# A nanobody against a helical surface of a Sphingomonas protein

The surface this nanobody covers is a short helix and the loops near it, where acidic and basic side chains lie beside a strip of hydrophobic ones. It belongs to the target, a Rho termination factor N-terminal domain-containing protein from Sphingomonas. All structures and binding outcomes here are computed predictions, not measurements.

Target sequence: MKKIYLIGAAMVGTKLRYPSDGVIETSPEQADDLVKAGLARVDDLDSLKVDELRAIALAESVSVGPAVLKDDLIAAIRARRQNKA

Starting nanobody: QVQLQESGGGLVQAGGSLRLSCVASGRTFSLSVNVWFRQAPGKERKFVAAIAGRLIVYAESVKGRFTISRDNAKNTVHLQMNSLKPEDTAVYYCHSIDSDTEAEYWGKGTQVTVSS

Predicted complex (target, then binder):
């Protein structure tokens, strides 16, 4: 299973899904197809270090405090992605 | 205390290139996140690029044209800017976040002007 997040509405398997659904777990093959089509991006946040997460937060305009835990950074980034559309 | 100084800005014609540098002086620190921002007149400061360890992230508007790099031995971060456009005109700011203390540092900025 691979974690992705949607850019817009898309069919994932047999279900119509939306960016508001948040993180979606699907087969690596489906994930790759959606990413190649420009409908999704990979969510690999759990594998990143705090400093890498800070860089992503800055790039995605997520407000972060100076003293946050890794899990809090991940949650904030995912919330922004879920609510951005 | 850490001080950041940008250099390499200037006036260039569209399609040209510039290389910005940001050097850290004063207290040496293990930099974990180094960022370039830019601010055009009358607009909000916007993210350009960041480097954190091996991770590099770009704003969509500069992907393929700008390259961020870091020389940790010299406490220096670079931004290579190619295929410059008039909309790249801005003051470019170096920003650094120390991973140990979470202290944030800003440079004074360097002007980049791209004429058509």
């Amino acid at each position: 299973m691979k974690k992705i997040y949607l850019i817009g509405a898309a069919m994932v398997g047999t279900k119509l899904r939306y960016p508001s659904d948040g993180v979606i777990e699907t087969s690596p093959e489906q994930a790759d197809d959606l990413v190649k089509a420009g409908l999704a991006r990979v969510d690999d946040l759990d594998s990143l270090k705090v400093d890498e997460l800070r860089a992503i937060a800055l790039a995605e305009s997520v407000s972060v405090g100076p003293a946050v835990l890794k899990d809090d950074l991940i949650a904030a980034i995912r919330a922004r992605r879920q609510n951005k559309a | 205390q850490v001080q950041l100084q940008e250099s390499g800005g200037g006036l260039v014609q569209a399609g040209g290139s510039l290389r910005l540098s940001c050097v850290a002086s004063g207290r040496t620190f293990s930099l974990s996140v180094n960022v370039w921002f830019r601010q055009a007149p009358g607009k909000e400061r916007k993210f350009v690029a960041a480097i954190a360890g091996r991770l590099i992230v770009y704003a969509e508007s500069v992907k393929g044209r700008f390259t961020i790099s870091r020389d940790n031995a010299k406490n220096t971060v670079h931004l290579q800017m190619n295929s410059l456009k008039p909309e790249d005109t801005a003051v470019y700011y170096c920003h650094s976040i120390d991973s140990d203390t979470e202290a944030e540092y800003w440079g004074k900025g360097t002007q980049v002007t791209v004429s058509s």

Numbering runs sequentially along each chain and follows no antibody scheme. Every substitution is in the binder, and each variant is compared with the parent, the best design up to that point.

## CDR2 and CDR3 along the target helix

Binder L55, in CDR2, rests against target E52 and I56, while I97, in CDR3, grazes target R54 and L58. How do L55W and I97L fare together?

Result: The variant ranks worse, and the starting design stays the parent. No reliable binding pose emerges. Tryptophan may fit poorly in the leucine's place, but either substitution could be responsible.

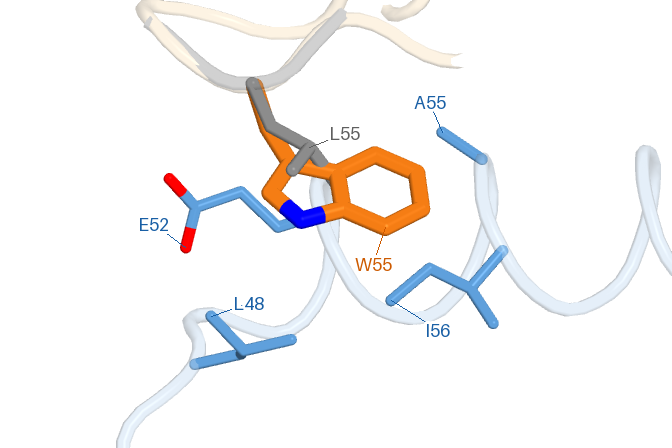
L55W, laid onto the parent's pose near target L48, E52, A55 and I56, with the old side chain gray, the new one orange and target residues blue. Throughout, dashed lines are the polar contacts of just the one model drawn; only those that persist from model to model count as bonds in the text.

What does I97D do on its own, putting an acid where isoleucine lightly touches target R54 and L58?

Result: The calculation disfavors it, and the binder cannot be placed with confidence. Aspartate could in principle pair with the target's arginine, but the cost of a charge beside target L58 may outweigh that.

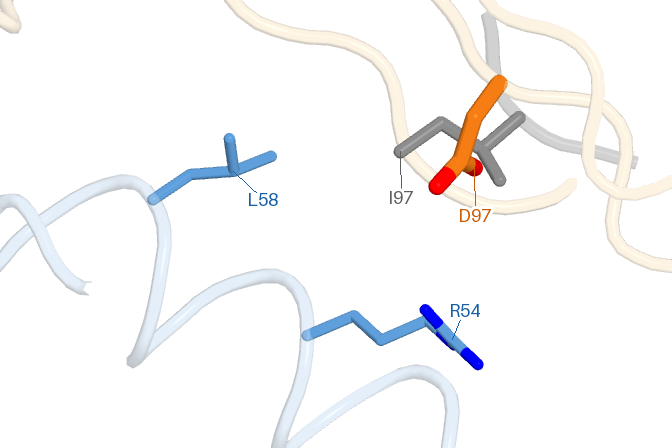
I97D beside target R54 and L58.

## Around target D51 and E52

Binder S32, in CDR1, lies against target D51 and forms a hydrogen bond to it. What follows from S32R?

Result: This variant is superior by the score and becomes the parent. R32 still lies against target D51 and now forms a salt bridge with it. The gain probably comes from giving the carboxylate an oppositely charged partner in place of a neutral hydroxyl.

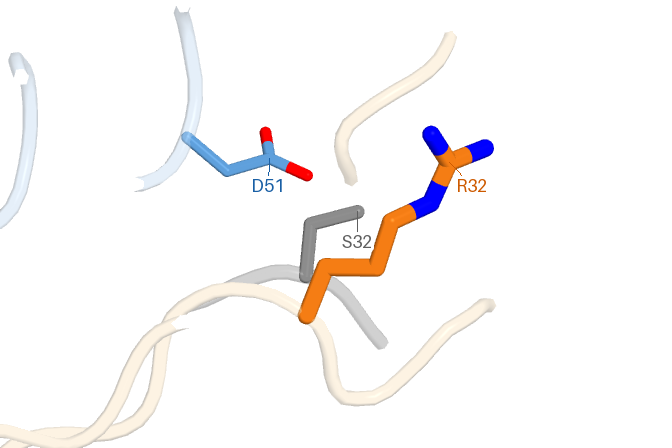
S32R next to target D51.

The neighboring CDR1 residue, V33, also contacts target D51. How does V33I, which adds one carbon, compare?

Result: It ranks better, so the parent now carries both S32R and V33I. I33 reaches target R54 as well as D51, while binder R32 loses its close packing against D51 but keeps the salt bridge. The longer branched side chain likely fills space along the helix.

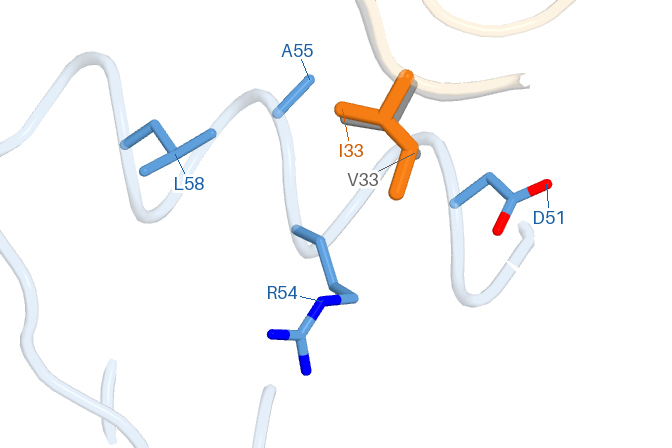
V33I among target D51, R54, A55 and L58.

In this parent, S99 of CDR3 makes a hydrogen bond to target D51. What is the effect of S99I?

Result: The variant is strongly disfavored by the calculation, and S99 stays. There is no dependable pose to inspect. Isoleucine's side chain cannot donate a hydrogen bond, so it plausibly deprives the carboxylate of a partner while crowding it with nonpolar atoms.

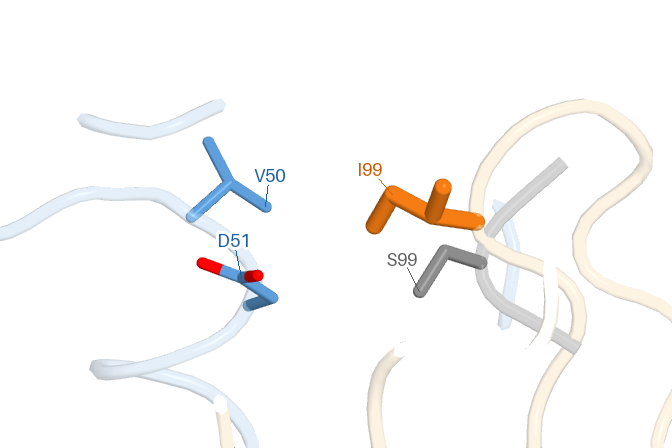
S99I near target V50 and D51.

The binder's own R54, in CDR2, makes only glancing contact with target E52. How does R54K, which keeps the positive charge, perform?

Result: Lysine is inferior by the score and is not kept. It touches target E52 just as lightly as arginine does, so the contacts do not explain the difference.

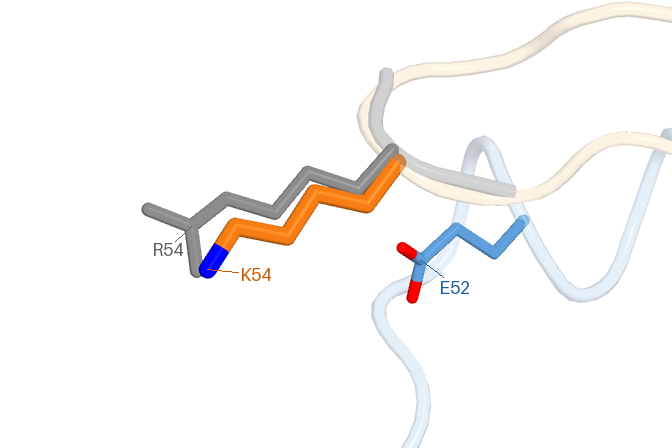
Binder R54K beside target E52.

## Across the helix and the adjoining loop

Within CDR1, R32 holds the salt bridge to target D51, and V35 just reaches target L58. What happens with R32Y plus V35L?

Result: The pair ranks far worse and is dropped, with no trustworthy pose. Losing the charge that pairs with target D51 is a likely cause, although this variant does not separate the two substitutions.

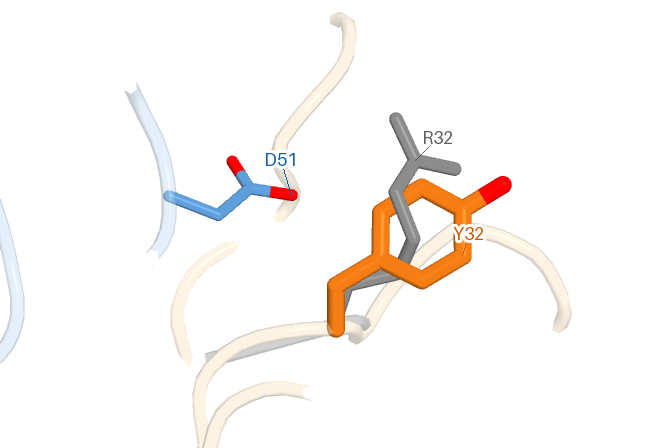
R32Y, laid onto the parent's pose, with target D51.

Binder A50, in CDR2, brushes target A55. E102, in CDR3, lies against target P66 and forms a hydrogen bond to the backbone of target A67. How does A50W combined with E102D fare?

Result: By the score it is far inferior, and the parent stands. The binder's placement is uncertain. Tryptophan may be too large for the space facing the helix, and aspartate may lose the backbone hydrogen bond while keeping a charge near the proline.

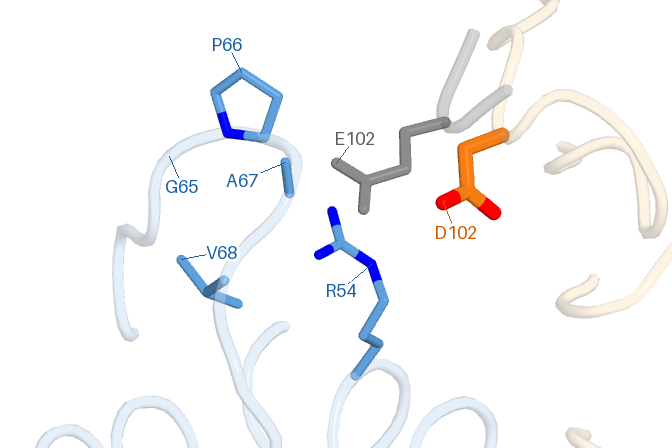
E102D, laid onto the parent's pose, with target R54 and the loop from G65 to V68.

A52, in CDR2, sits against target D51. What comes of pairing A52G with E102N, again replacing the glutamate that contacts target P66 and A67?

Result: The calculation heavily disfavors this pair and gives no convincing pose, so neither substitution is kept. Glycine removes a methyl contact and may loosen CDR2, while asparagine may suit the target loop poorly. Their shares of the loss are unknown.

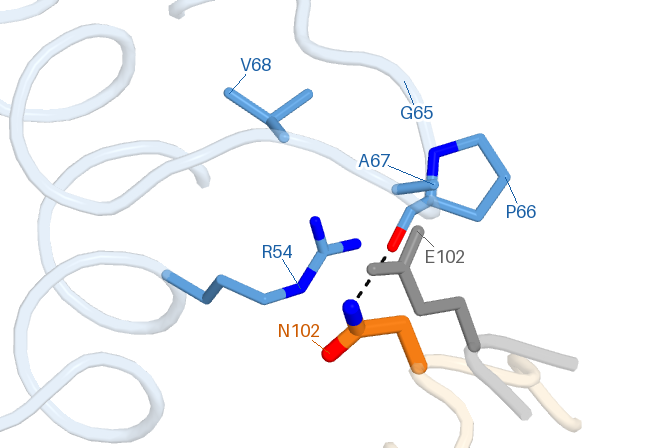
E102N near target R54, P66 and A67.

Binder V35 skims target L58, and V57, in CDR2, contacts target A59. What if both are enlarged, through V35F and V57L?

Result: The variant ranks worse and is set aside. F35 meets target A55 and L58, and L57 shifts to target I56. Binder I33 gains contact with target A55 and binder F37 with target L58, but binder F47 loses target L58 and binder A52 loses target D51. The added bulk seems to rearrange the packing without improving the fit.

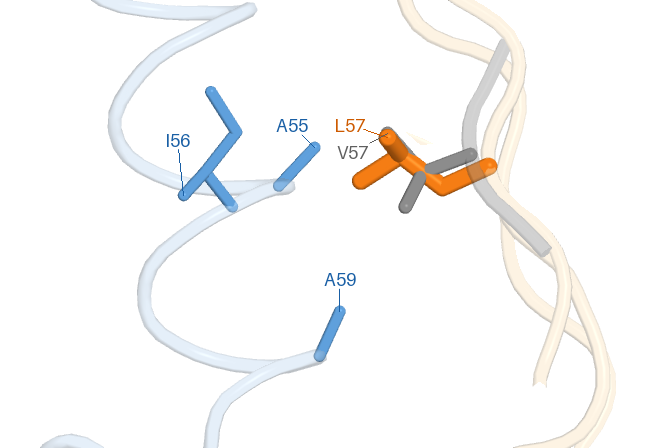
V57L alongside target A55, I56 and A59.

## The acidic end of the helix

Binder S99 offers its hydroxyl to target D51. How does S99K, placing a positive charge by that acid, compare?

Result: It is far inferior by the score, with no reliable pose, and serine is retained. Since isoleucine and lysine both lose heavily here, the position probably needs a small hydrogen-bonding side chain. An opposite charge does not appear to be enough.

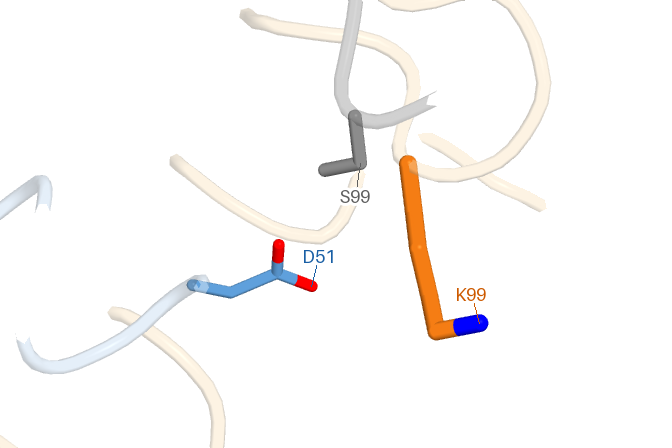
S99K next to target D51.

Binder R32 pairs with target D51, and I33 fits against target D51 and R54. What do R32D and I33V do together?

Result: They rank far worse and are discarded, with the pose unresolved. The return to valine undoes an earlier gain, and D32 would be expected to repel target D51, so both may contribute.

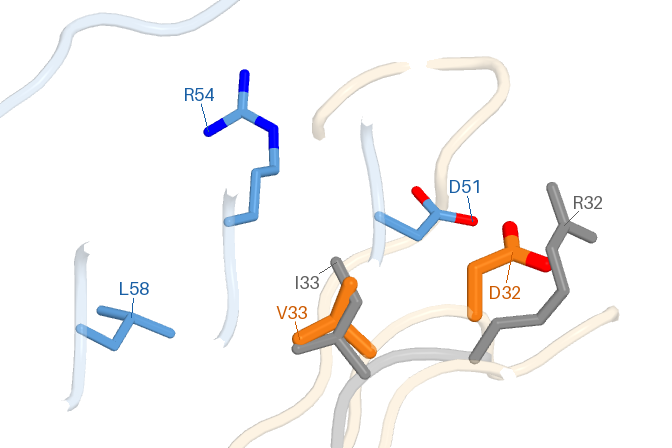
R32D and I33V with target D51, R54 and L58.

Binder L55 lies across target E52 and I56. What is the effect of L55I, which keeps the size but moves the branch point?

Result: The calculation disfavors it, so leucine stays. I55 keeps both contacts and adds target L48, and binder R54 gains a backbone hydrogen bond to target E52. However, binder E60 loses a salt bridge with target R41. That loss may outweigh the local gains, which shows why a substitution has to be judged across the whole interface.

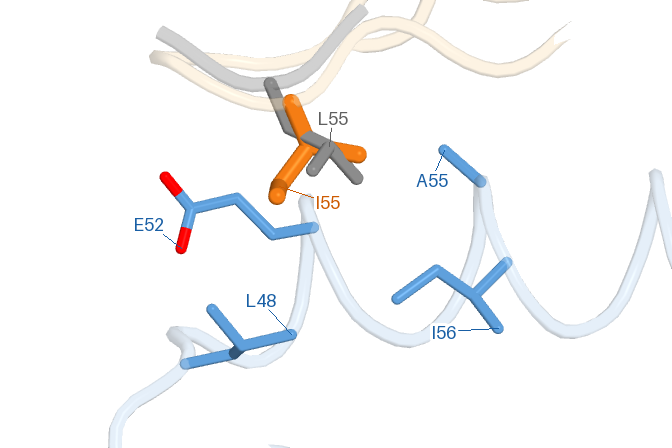
L55I among target L48, E52, A55 and I56.

## Target L58 and the P66 loop

V35 has only marginal contact with target L58, while binder E102 touches target P66 and bonds to the A67 backbone. How does V35L with E102L fare?

Result: This variant is favored by the calculation and becomes the parent. L35 settles against target L58, and L102 lies against target R54 and P66, without the backbone hydrogen bond. Binder I33 gains target A55 and binder I97 gains target L58, while framework residue F47 loses its contact with L58. Improved nonpolar packing is the likely reason, but neither substitution can be credited alone.

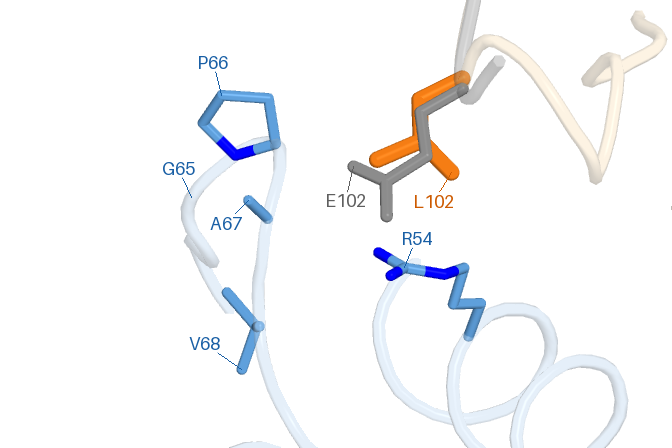
E102L with target R54 and the loop from G65 to V68.

## The helix face around target A55 and I56

In the new parent, binder L55 still rests on target E52 and I56. What does L55Y do?

Result: It ranks far worse and is not adopted. No pose is predicted with confidence. As may be true of tryptophan, a flat, rigid ring probably matches this surface less well than leucine does.

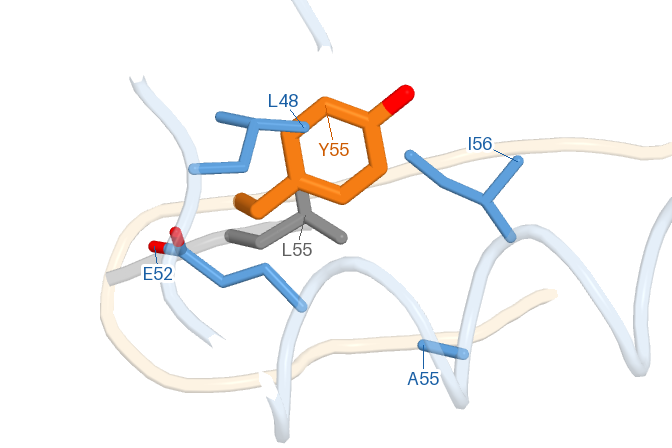
L55Y near target L48, E52, A55 and I56.

How does L55D compare, with an acid replacing the leucine that meets target E52 and I56?

Result: Aspartate is strongly disfavored by the calculation, leaving the pose uncertain and the parent unchanged. It would put a negative charge beside target E52 and offer little to hydrophobic I56, and both effects plausibly count against it.

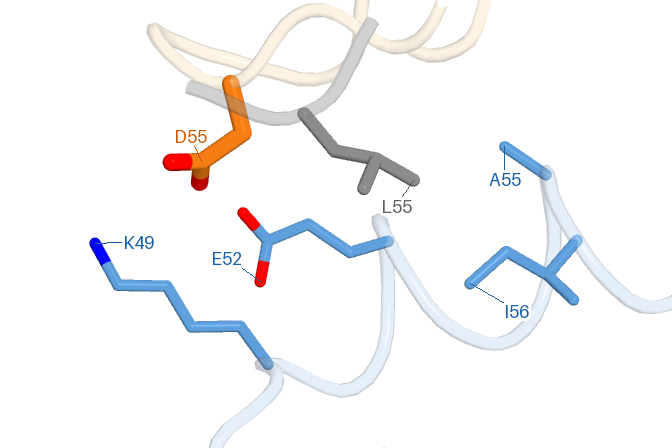
L55D beside target K49, E52, A55 and I56.

Binder I33 now spans target D51, R54 and A55. What follows from I33M, which keeps the position hydrophobic?

Result: The variant is far inferior by the score and lacks a dependable pose, so I33 remains. Methionine is longer, unbranched and more flexible. With valine also ranking below isoleucine, the site appears to select for shape as well as hydrophobicity.

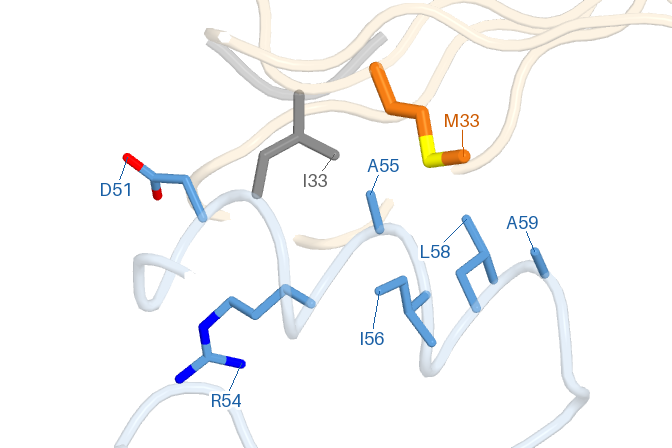
I33M facing target D51, R54, A55 and L58.

What happens with L55G, which removes the side chain that covers target E52 and I56?

Result: Glycine ranks far worse, with no clear placement of the binder, and is rejected. The leucine's packing is probably needed, though extra backbone flexibility in CDR2 could also matter.

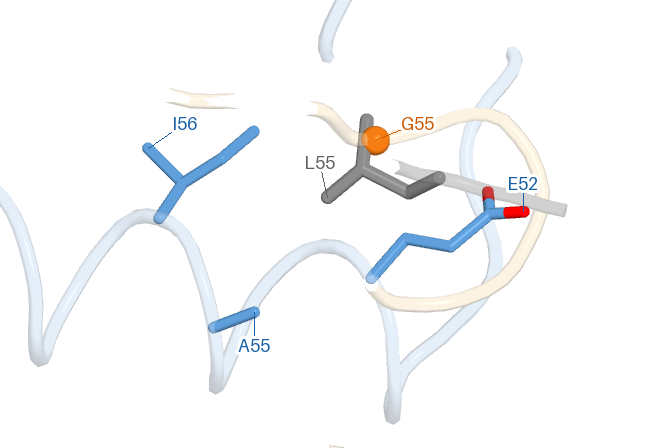
L55G opposite target E52, A55 and I56.

Binder L55 contacts target E52 and I56, and nearby V57 now only grazes target I56 and A59. How do L55Y and V57Y perform together?

Result: The calculation strongly disfavors the pair, and the parent is kept. Y55 contacts target L48, E52 and I56. Y57 lies against target A59 and E60, with a hydrogen bond to the latter, and binder A52 gains target E52. These added contacts do not explain the loss, which is nevertheless consistent with the outcome of L55Y alone.

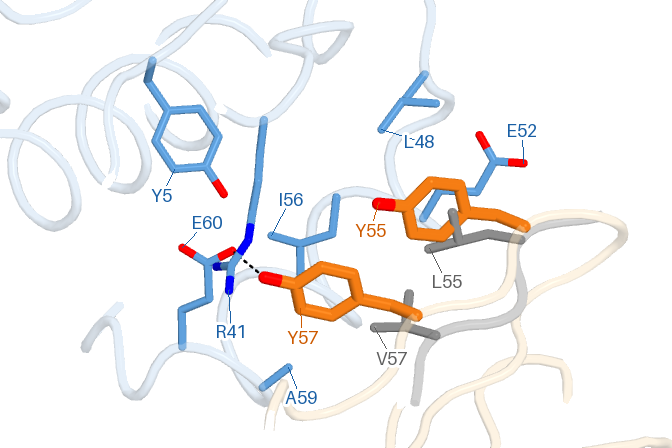
L55Y and V57Y with target residues including L48, E52, I56, A59 and E60.

## The whole interface

The best design carries S32R, V33I, V35L and E102L. It ranks far better than the starting nanobody, and its interface is predicted with moderate confidence.

Final sequence: QVQLQESGGGLVQAGGSLRLSCVASGRTFSLRINLWFRQAPGKERKFVAAIAGRLIVYAESVKGRFTISRDNAKNTVHLQMNSLKPEDTAVYYCHSIDSDTLAEYWGKGTQVTVSS

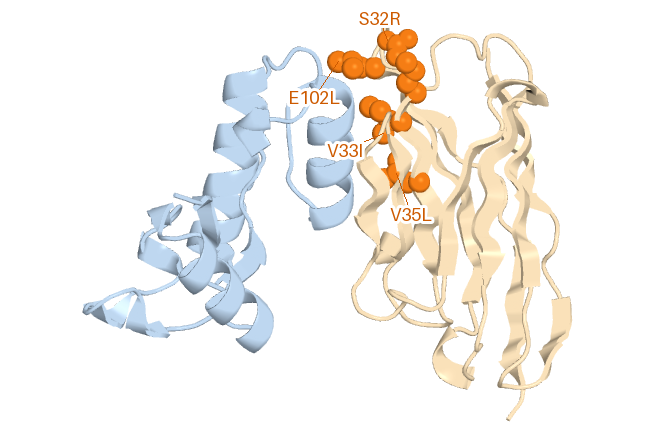
The final complex, with the target pale blue, the binder pale orange and the side chains that differ from the start shown as orange spheres.

The predictions favor a binder that gives target D51 two polar partners: arginine at binder position 32 for a salt bridge, and a small serine at 99 for a hydrogen bond. Beside them, isoleucine is the best of the residues tried at 33, where it spans target D51, R54 and A55.

Elsewhere they favor medium-sized aliphatic side chains. Binder L55, against target E52 and I56, outranks every variant that replaces it. Binder L35 and I97 share target L58, and binder L102 covers target R54 and P66, although the leucines at 35 and 102 are supported only as a pair. Framework F47 adds a contact with target A59. Binder R54 lies near the like charge of target K49 in the final model, yet lysine at that position is disfavored on an earlier parent.

The predictions argue against acids at binder positions 55 and 97, and probably 32. They also disfavor glycine, isoleucine or an aromatic ring at 55, methionine at 33, and larger side chains at 99. Aromatic rings at 32, 35, 50 and 57 appear only in disfavored pairs, so the case against each is weaker. On this surface, matching the shape and charge of each site is predicted to matter more than adding contacts.